Minibinder variants against an alpha/beta hydrolase

The target is a hydrolase or acyltransferase (alpha/beta hydrolase) from Litoreibacter.

Target sequence: MVRSYLLPGFLITALAACSAAVGSQDTAFSEGERGQILDVNGTQVHAVVEGSGPDLILFHGAGGSHRDFTFSMVDKLKDDFRVVVFDRPGHGLTERIDARAGDGESLAEQADLLHSAAEMLNVSNAIVAGQSFGGALALNYTLRHPDDVAGVVAISAVSNPWPGELDAWYRVNGTWLGQNVLIPIISVFATRNRVEGTLEGVFEPDPVPPGYIDHIGVDLATRPTQLRANVQQINRLLGDVKAQVGQYDQIDVPLEIIHGTADSTVPFDVHADPLSTQVKGARLTVLEGTGHMPHHAEEAQVVEAIRRAAKRAGLL

Starting minibinder: DDDQDDSPEALDKFFLALHEHLEEVYAEYGPLTKAQVVEVIRDFADSQGYDLDRLPLTRGVFR

Modelled complex:
Amino acid sequence: MVRSYLLPGFLITALAACSAAVGSQDTAFSEGERGQILDVNGTQVHAVVEGSGPDLILFHGAGGSHRDFTFSMVDKLKDDFRVVVFDRPGHGLTERIDARAGDGESLAEQADLLHSAAEMLNVSNAIVAGQSFGGALALNYTLRHPDDVAGVVAISAVSNPWPGELDAWYRVNGTWLGQNVLIPIISVFATRNRVEGTLEGVFEPDPVPPGYIDHIGVDLATRPTQLRANVQQINRLLGDVKAQVGQYDQIDVPLEIIHGTADSTVPFDVHADPLSTQVKGARLTVLEGTGHMPHHAEEAQVVEAIRRAAKRAGLL
Amino acid sequence: DDDQDDSPEALDKFFLALHEHLEEVYAEYGPLTKAQVVEVIRDFADSQGYDLDRLPLTRGVFR
């Protein structure tokens, strides 16, 4: 292989441009996006607020946005609840808390930001539900702000330390080369077909719902800011979960756990099963043969788990 | 039917080896243009039996 054709001056300029882009928020959302922007001490937080009744907060999973819930489930819940869907830091239309300053936002930092946003919306005595990563956040939010939480719903939730290593995809993309060289390239090559293939794997054995990919929006999900935020937040998640798991016995509100037995992303035996014995008020719903996305594949059962949490809390 | 092994173990080995390769290239030649980085990644992927254009985006699991 001949390597004498490299152009160092041209490459240095390109790397400087990539490094400079790291310091800015890419907010490539069109006007007219559902919801509103809240200024939480200089951090823009996006929330969708719809319906009436008791307050319900929804936290999306890794690499997601509010569109995971606005696809269908918000419409099923807004007759019973005032539904509040947050975009997590660096996801959707919410800014990074401190763009490029750290190792990614911890669960505690995300919980405090979104709790401040919830206070601005006059959220009180809420049911807090989260899927996957968002389930870990729902548990953290409850532990940090217990006076404002009436019940919890853990949907395919990350809850307990796991023995395996993260996939090399996350570990490599967490390095300097990953963050500054690979992520910008991946964003350019993140075609609809590649996103569809990834989602098919996440949903297995369940089908991806018709219209889901178009609703979540490939361009939104694959922006460099969101990819960086997701990689950094996942790389620290094990440590954050280790720091919180010993506190679950302090949760004294109803907890509804709903989880598929075919979930290969967040294994039932590692997460839901031990969680069900760590919280006195835990009630476990086992979805035999369901994958990682029960809020789509078994939507009616997830909606019912949310209603049960509210009933047990005396809100419905 | 291609030779690409998309098993979790094979993809982990591939991404770790790719990262080591990129570190070696940067150490030897200094910074590359975006186009040069893509060509280095493509050539390495081909040598390992992977088509860069068909690699999955993410394989995140918590097990």
């Amino acid at each position: 292989m001949v390597r004498s054709y490299l152009l160092p001056g041209f490459l240095i300029t390109a790397l400087a441009a990539c490094s400079a882009a790291v310091g800015s928020q890419d907010t490539a959302f069109s006007e007219g996006e559902r919801g509103q922007i809240l200024d939480v001490n200089g951090t823009q937080v996006h929330a969708v607020v719809e319906g009436s009744g008791p307050d319900l907060i929804l936290f999306h999973g890794a690499g997601g946005s509010h569109r995971d819930f606005t696809f269908s489930m918000v419409d099923k819940l807004k007759d019973d609840f005032r539904v509040v869907v947050f975009d997590r830091p660096g996801h959707g239309l919410t800014e990074r808390i401190d763009a490029r300053a750290g190792d990614g936002e911890s669960l505690a930092e995300q919980a405090d930001l979104l709790h401040s946003a919830a206070e601005m919306l006059n959220v009180s005595n809420a049911i807090v539900a989260g899927q996957s990563f968002g389930g870990a956040l729902a548990l953290n939010y409850t532990l940090r702000h217990p006076d404002d939480v009436a019940g919890v719903v853990a949907i395919s939730a990350v809850s307990n330390p796991w023995p395996g290593e993260l996939d090399a995809w996350y570990r490599v993309n967490g390095t300097w080369l990953g963050q500054n060289v690979l992520i910008p390239i991946i964003s350019v090559f993140a075609t609809r077909n590649r996103v569809e293939g990834t989602l098919e794997g996440v949903f297995e054995p369940d089908p991806v719902p018709p219209g889901y990919i178009d609703h979540i929006g490939v361009d939104l999900a694959t922006r460099p800011t969101q990819l960086r935020a997701n990689v950094q937040q996942i790389n620290r998640l094990l440590g954050d979960v280790k720091a919180q798991v010993g506190q679950y016995d302090q949760i004294d509100v109803p907890l509804e756990i709903i989880h598929g037995t075919a979930d290969s992303t967040v294994p039932f035996d590692v997460h839901a099963d031990p969680l069900s014995t760590q919280v006195k008020g835990a009630r476990l719903t086992v979805l035999e043969g369901t994958g990682h996305m029960p809020h789509h594949a078994e939507e009616a059962q997830v909606v019912e788990a949310i209603r049960r949490a509210a009933k047990r809390a005396g809100l419905l | 039917d291609d030779d690409q092994d998309d098993s979790p173990e094979a993809l982990d080995k591939f991404f770790l080896a790719l990262h080591e390769h990129l570190e070696e290239v940067y150490a030897e030649y200094g910074p590359l243009t975006k186009a040069q980085v893509v060509e280095v990644i493509r050539d390495f992927a081909d040598s390992q039996g992977y088509d860069l254009d068909r690699l999955p985006l993410t394989r995140g699991v918590f097990r």

The structures and binding effects described here, however plausible, are computed predictions rather than measurements.

What happens when the starting binder takes Leu22→Phe + Glu23→Asp + Arg59→Gln? The variant is far inferior by the score. In the first helix, the binder's Leu22 originally rests on target Leu182 and its Glu23 grazes target Leu177, while its tail residue Arg59 meets target Asp167. The variant cannot be placed reliably, and no single mutation can be blamed.

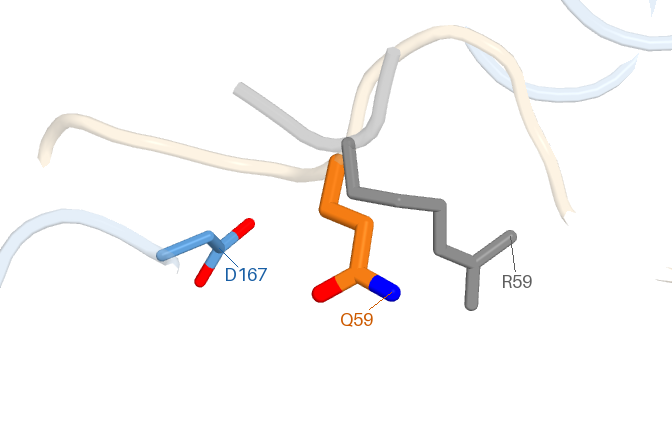
Binder Arg59→Gln beside target Asp167, with the old side chain gray, the new one orange and the target blue. Only one of the repeated predictions is pictured each time, with dashes for its possible hydrogen bonds; the text follows the consensus of the predictions, so the two can differ.

How does Val38→Glu, in the binder's second helix, fare? By the score it is inferior to the start, and its pose is uncertain. The valine lies against target Ile185 and Phe189, a hydrophobic patch that probably offers a carboxylate nothing in exchange for shedding its water.

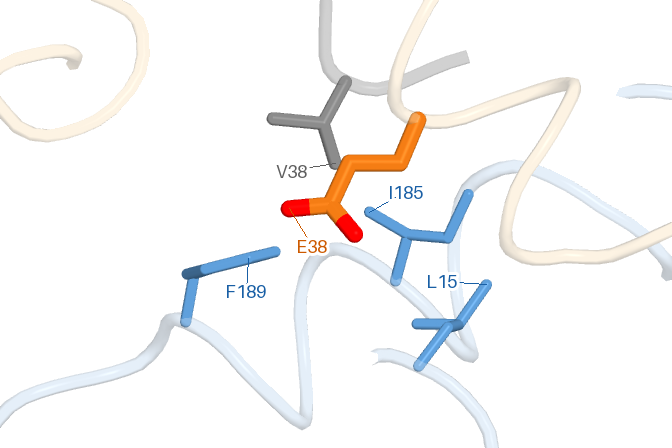
Binder Val38→Glu with target Leu15, Ile185 and Phe189.

What about Phe15→Leu + Gly30→Leu + Leu57→Ser? This combination is far inferior by the score and yields no dependable pose. The binder's first-helix Phe15 covers target Ala168 and Trp169, its tail Leu57 meets target Ala190 and Val195, and its loop Gly30 has no lasting contact. Lost hydrophobic surface or a strained loop could each be responsible.

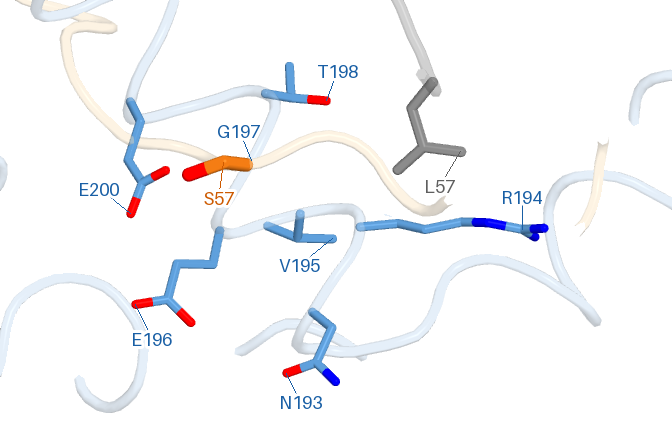
Binder Leu57→Ser, overlaid on the earlier pose, near target Arg194, Val195 and Thr198.

What does Asp12→Leu do in the first helix? It leaves the binder far inferior by the score, with no trustworthy placement. The aspartate sits near the like charge of target Asp167, but also hydrogen-bonds to the backbone of target Ala168. Leucine cannot make that bond, which may matter more than relieving the repulsion.

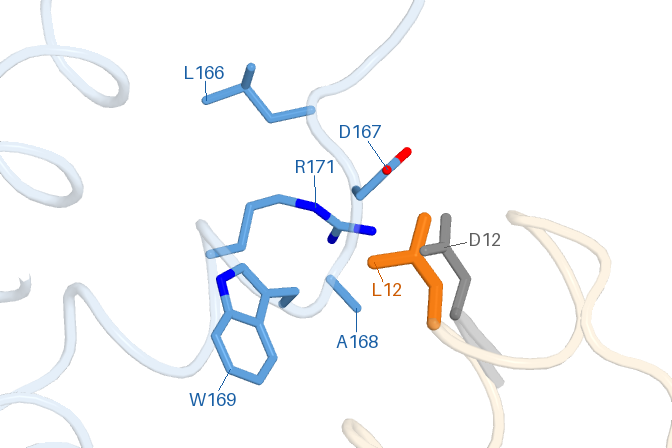
Binder Asp12→Leu, overlaid on the earlier pose, near target Asp167, Ala168 and Trp169.

How does Asp12→Asn compare with the start? It too is far inferior by the score, and its pose is unresolved. Asparagine keeps roughly the same size and can form hydrogen bonds, so polarity alone seems insufficient. The charged carboxylate may be the better partner for the target backbone at Ala168.

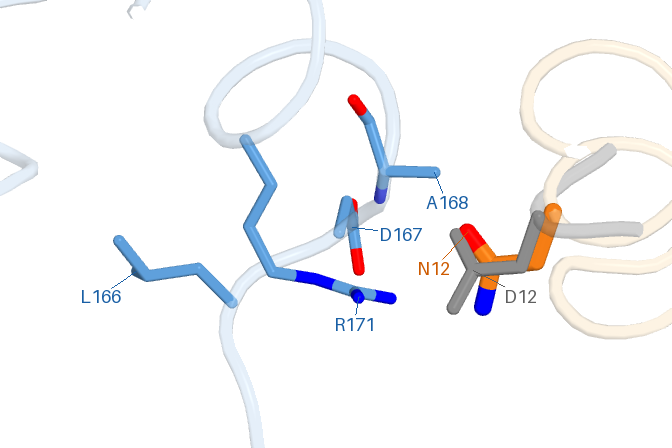
Binder Asp12→Asn, overlaid on the earlier pose, near target Asp167, Ala168 and Arg171.

What follows from Leu57→Val in the tail? The variant is about level by the score, so the start remains the current lead. Leucine contacts target Ala190 and Val195 and bonds through its backbone to target Trp169. In a shifted pose, the shorter valine only brushes target Arg194 and Thr198, suggesting that the tail has more than one comparable resting place.

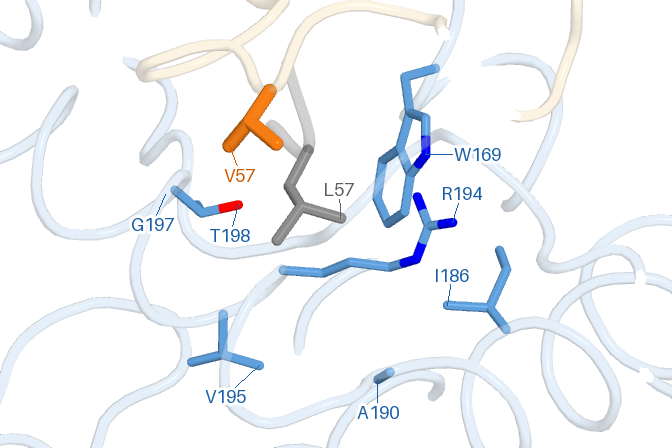
Binder Leu57→Val among target Trp169, Ala190, Arg194, Val195 and Thr198.

Where does Ile41→Val + Asp46→Ala + Leu52→Phe rank? It is superior by the score and becomes the current lead. The binder's loop residue 52 keeps its backbone bond to target Arg194 and, as phenylalanine, reaches target Phe189. In its second helix, Val41 lightly touches target Leu182 and Ile185, while position 46 has no steady contact before or after. Aromatic packing may outweigh a lost salt bridge between binder Asp53 and target Arg194, but the three mutations' effects cannot be separated.

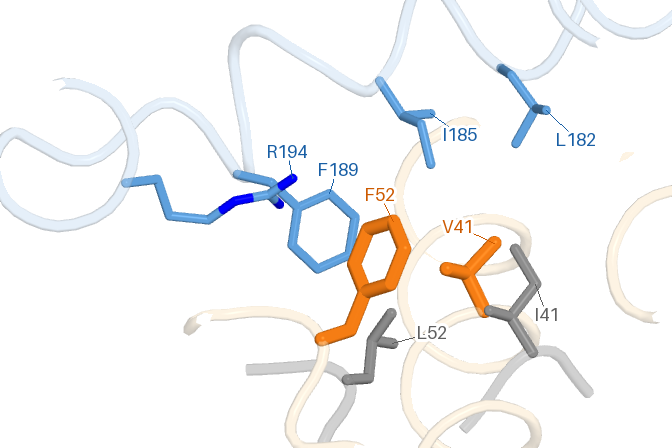
Binder Leu52→Phe and Ile41→Val with target Leu182, Ile185, Phe189 and Arg194.

What is the effect of Asp12→Glu on this new lead? The result is far inferior by the score. Glutamate keeps the bond to target Ala168 and adds a salt bridge to target Arg171, while binder His19 loses contact with target Leu177. These contacts hardly explain so large a drop. Taken together, the substitutions here suggest that both aspartate's charge and its short reach matter.

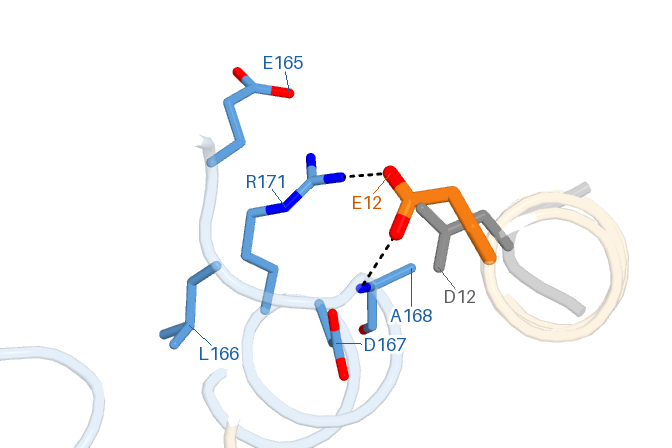
Binder Asp12→Glu near target Asp167, Ala168 and Arg171.

How does the first helix respond to Leu22→Ile? By the score, the variant is inferior to the current lead. The side chain trades target Leu182 for target Leu177, and binder Asp12 gains a salt bridge to target Arg171. Isoleucine is similarly hydrophobic but branches nearer the backbone, which may suit both the helix and this surface less well.

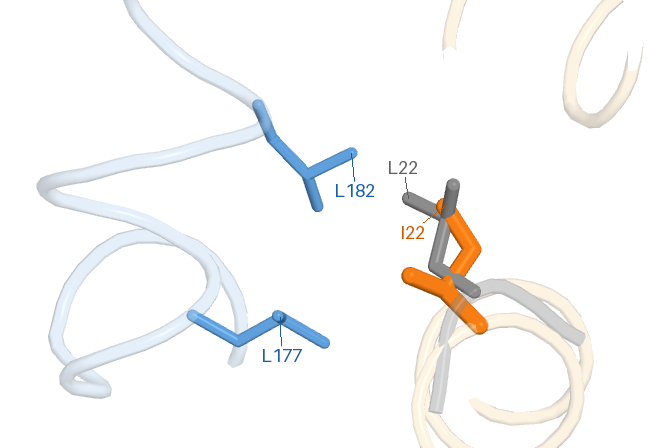
Binder Leu22→Ile with target Leu177 and Leu182.

What comes of Val37→Ala in the second helix? This variant is superior by the score and is carried forward. Valine presses on target Val181 and Ile185, whereas alanine just skims them. Binder Leu18 now reaches target Leu182, and binder Lys34 leaves target Ile185. A smaller side chain perhaps lets the helices settle more comfortably against the target.

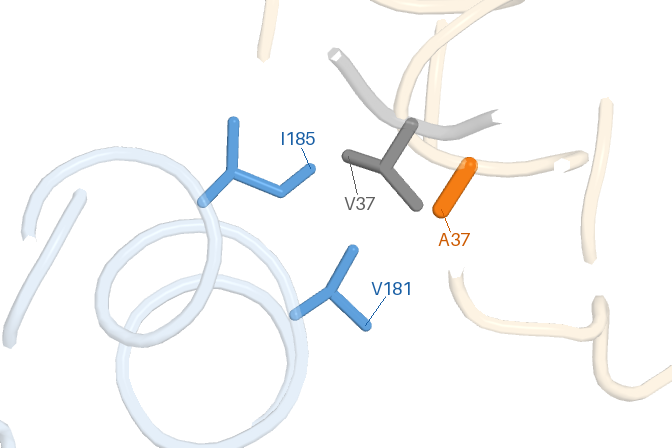
Binder Val37→Ala beside target Val181 and Ile185.

And Glu39→Trp, in the same helix? It is far superior by the score and becomes the current lead. Glutamate contacts target Tyr5, while the broad indole ring engages both Tyr5 and Phe10 of the target. The pose shifts, bringing binder Ala35, Leu57 and Thr58 onto target Ala14, Ile186 and Ala190 respectively, as binder Arg42 and Asp53 leave target Phe189. The gain plausibly reflects both the aromatic cluster and the new seating.

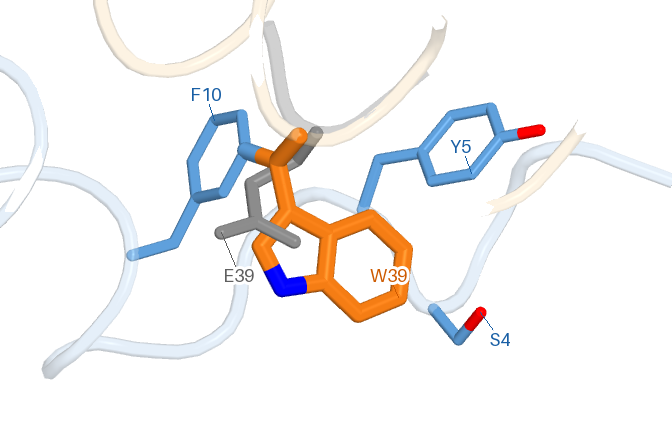
Binder Glu39→Trp with target Ser4, Tyr5 and Phe10.

What happens with Ala35→Met, one helical turn away? The variant is far inferior by the score. Alanine fits against target Leu11 and Ala14, but methionine finds no stable contact. The binder moves, and its Phe52 loses both target Phe189 and the bond to target Arg194. There is probably too little room for a long side chain in the lead's pose.

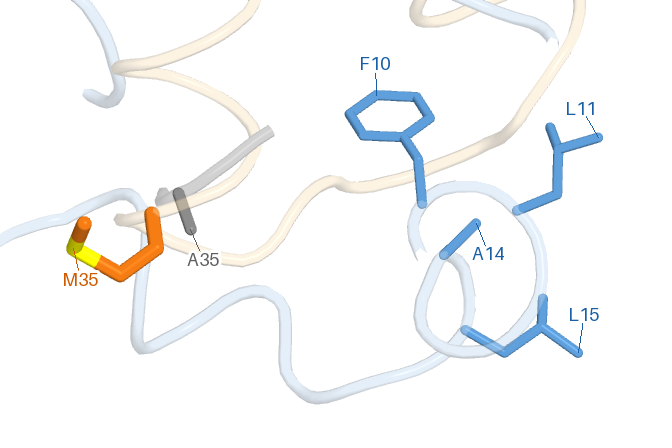
Binder Ala35→Met near target Phe10, Leu11, Ala14 and Leu15.

How does Val61→Asn, near the tail's tip, turn out? It is inferior by the score. Valine nestles against target Trp169 and Leu227, with a backbone bond to target Asn230. In an altered pose, asparagine makes only glancing contacts with target Trp162, Leu166, Asp167 and Thr265. A polar amide seems poorly suited to the valine's hydrophobic site.

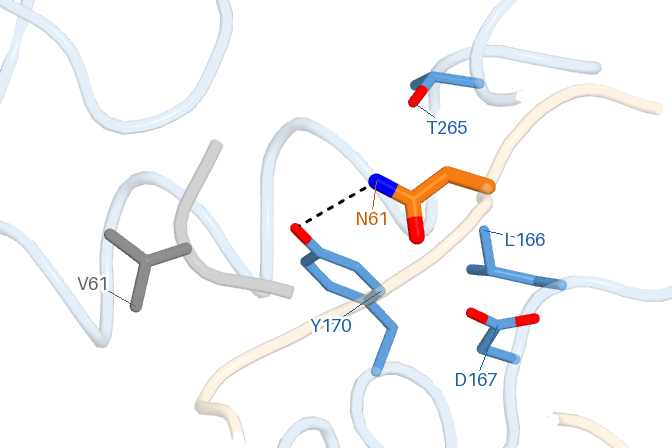
Binder Val61→Asn, with the old binder overlaid on the new pose, near target Leu166, Asp167, Tyr170 and Thr265.

What does the tail mutation Arg59→Val bring? By the score it roughly ties with the current lead, and it is not kept. Valine preserves the packing against target Trp169 but gives up the salt bridge to target Asp167, and binder Ala35 loses touch with target Ala14. The charge pair therefore appears dispensable.

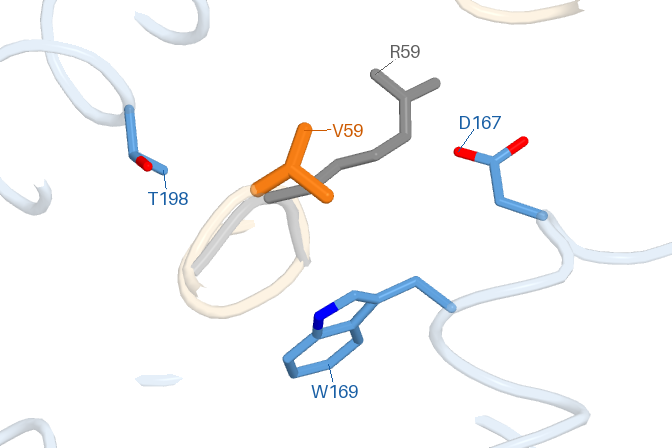
Binder Arg59→Val with target Asp167, Trp169 and Thr198.

Where does Tyr29→Asn, at the end of the first helix, leave the binder? It stays about even by the score, and the lead is unchanged. Tyrosine contacts target Val2, Arg3 and Leu6 and bonds to the backbone of that arginine, whereas asparagine merely grazes target Leu7. Binder Ala35 again loses target Ala14. The contacts do not explain why these losses cost so little.

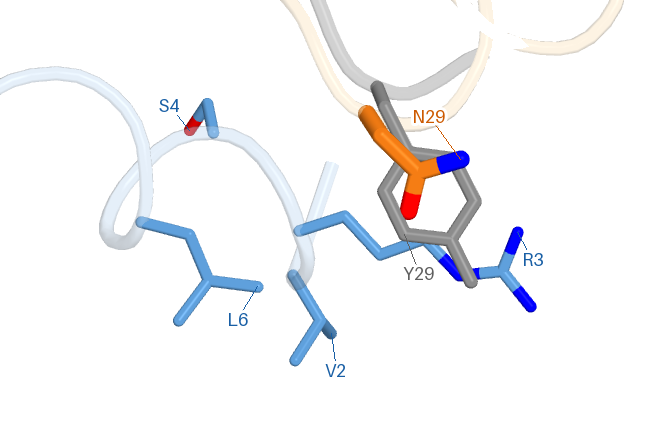
Binder Tyr29→Asn near target Val2, Arg3, Ser4 and Leu6.

How does Trp39→Leu + Leu55→Glu + Arg59→His perform? It proves far inferior by the score, with no reliable pose. The binder gives up the ring that meets target Tyr5 and Phe10, gains a charge where its tail backbone bonds to target Arg194, and loses the arginine paired with target Asp167. Given its earlier benefit, the missing tryptophan is a likely contributor, though this variant does not isolate it.

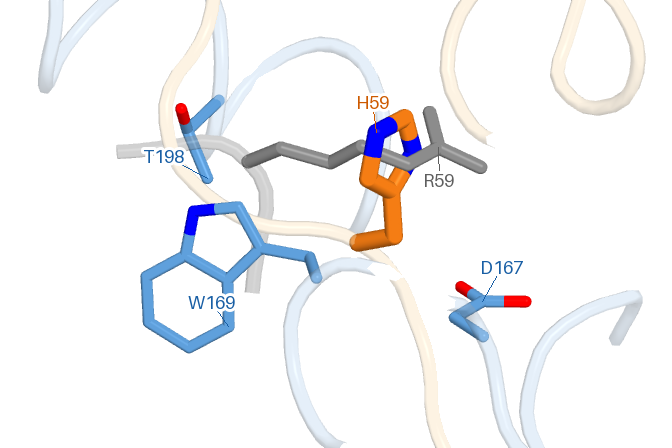
Binder Arg59→His, overlaid on the earlier pose, near target Asp167, Trp169 and Thr198.

What results from Tyr29→Asn + Gln36→Glu + Leu55→Met? By the score, the variant is far inferior to the current lead. Binder Asn29 has no steady partner, second-helix residue 36 moves from target Phe10 to target Leu11, and binder Met55 keeps the backbone bond to target Arg194. The pose shifts, separating binder Phe52 and Leu57 from target Phe189 and Ile186. Since Tyr29→Asn alone changes little, the cause presumably lies in the other mutations or in the combination.

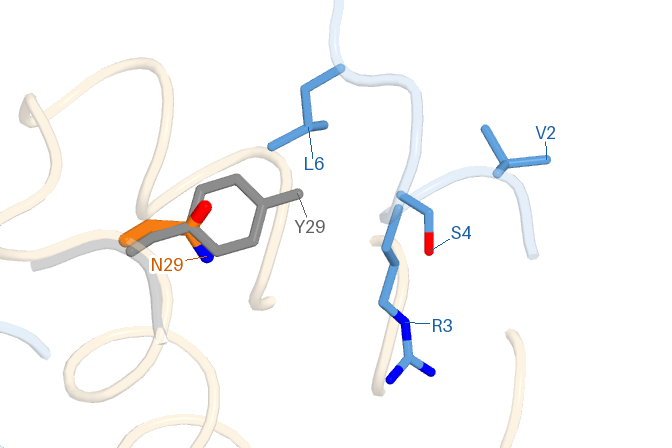
Binder Tyr29→Asn in the combined variant, with target Val2, Arg3, Ser4 and Leu6.

The best design overall carries Val37→Ala + Glu39→Trp + Ile41→Val + Asp46→Ala + Leu52→Phe. It is far superior to the start by the score, and its interface is predicted with confidence.

Final minibinder: DDDQDDSPEALDKFFLALHEHLEEVYAEYGPLTKAQAVWVVRDFAASQGYDFDRLPLTRGVFR

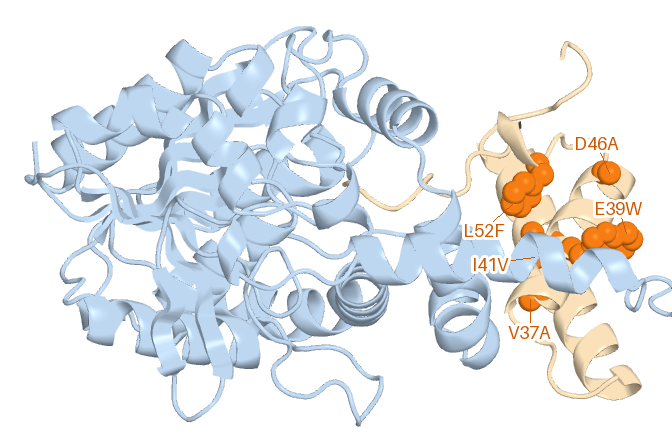
The whole final complex, with the target pale blue, the binder pale orange and the side chains that differ from the start as orange spheres.

Against this target, the predictions favor a largely hydrophobic interface with closely matched side-chain sizes. On the binder's second helix, they favor tryptophan at 39 against target Tyr5 and Phe10, valine at 38 against target Ile185 and Phe189, and small alanines at 35 and 37. On its first helix, they favor leucine at 22 against target Leu182 and specifically aspartate at 12, bonded to the backbone of target Ala168. In its tail, they favor hydrophobic valine at 61 and possibly phenylalanine at 52, whose contribution is not isolated.

Binder positions 29 and 59 each tolerate a very different side chain, and 57 accepts valine in the starting design. The changes to avoid, as far as predicted binding goes, are replacing Asp12 even with a close relative, or introducing branching near the backbone at 22, bulk at 35, a negative charge at 38 or a polar amide at 61.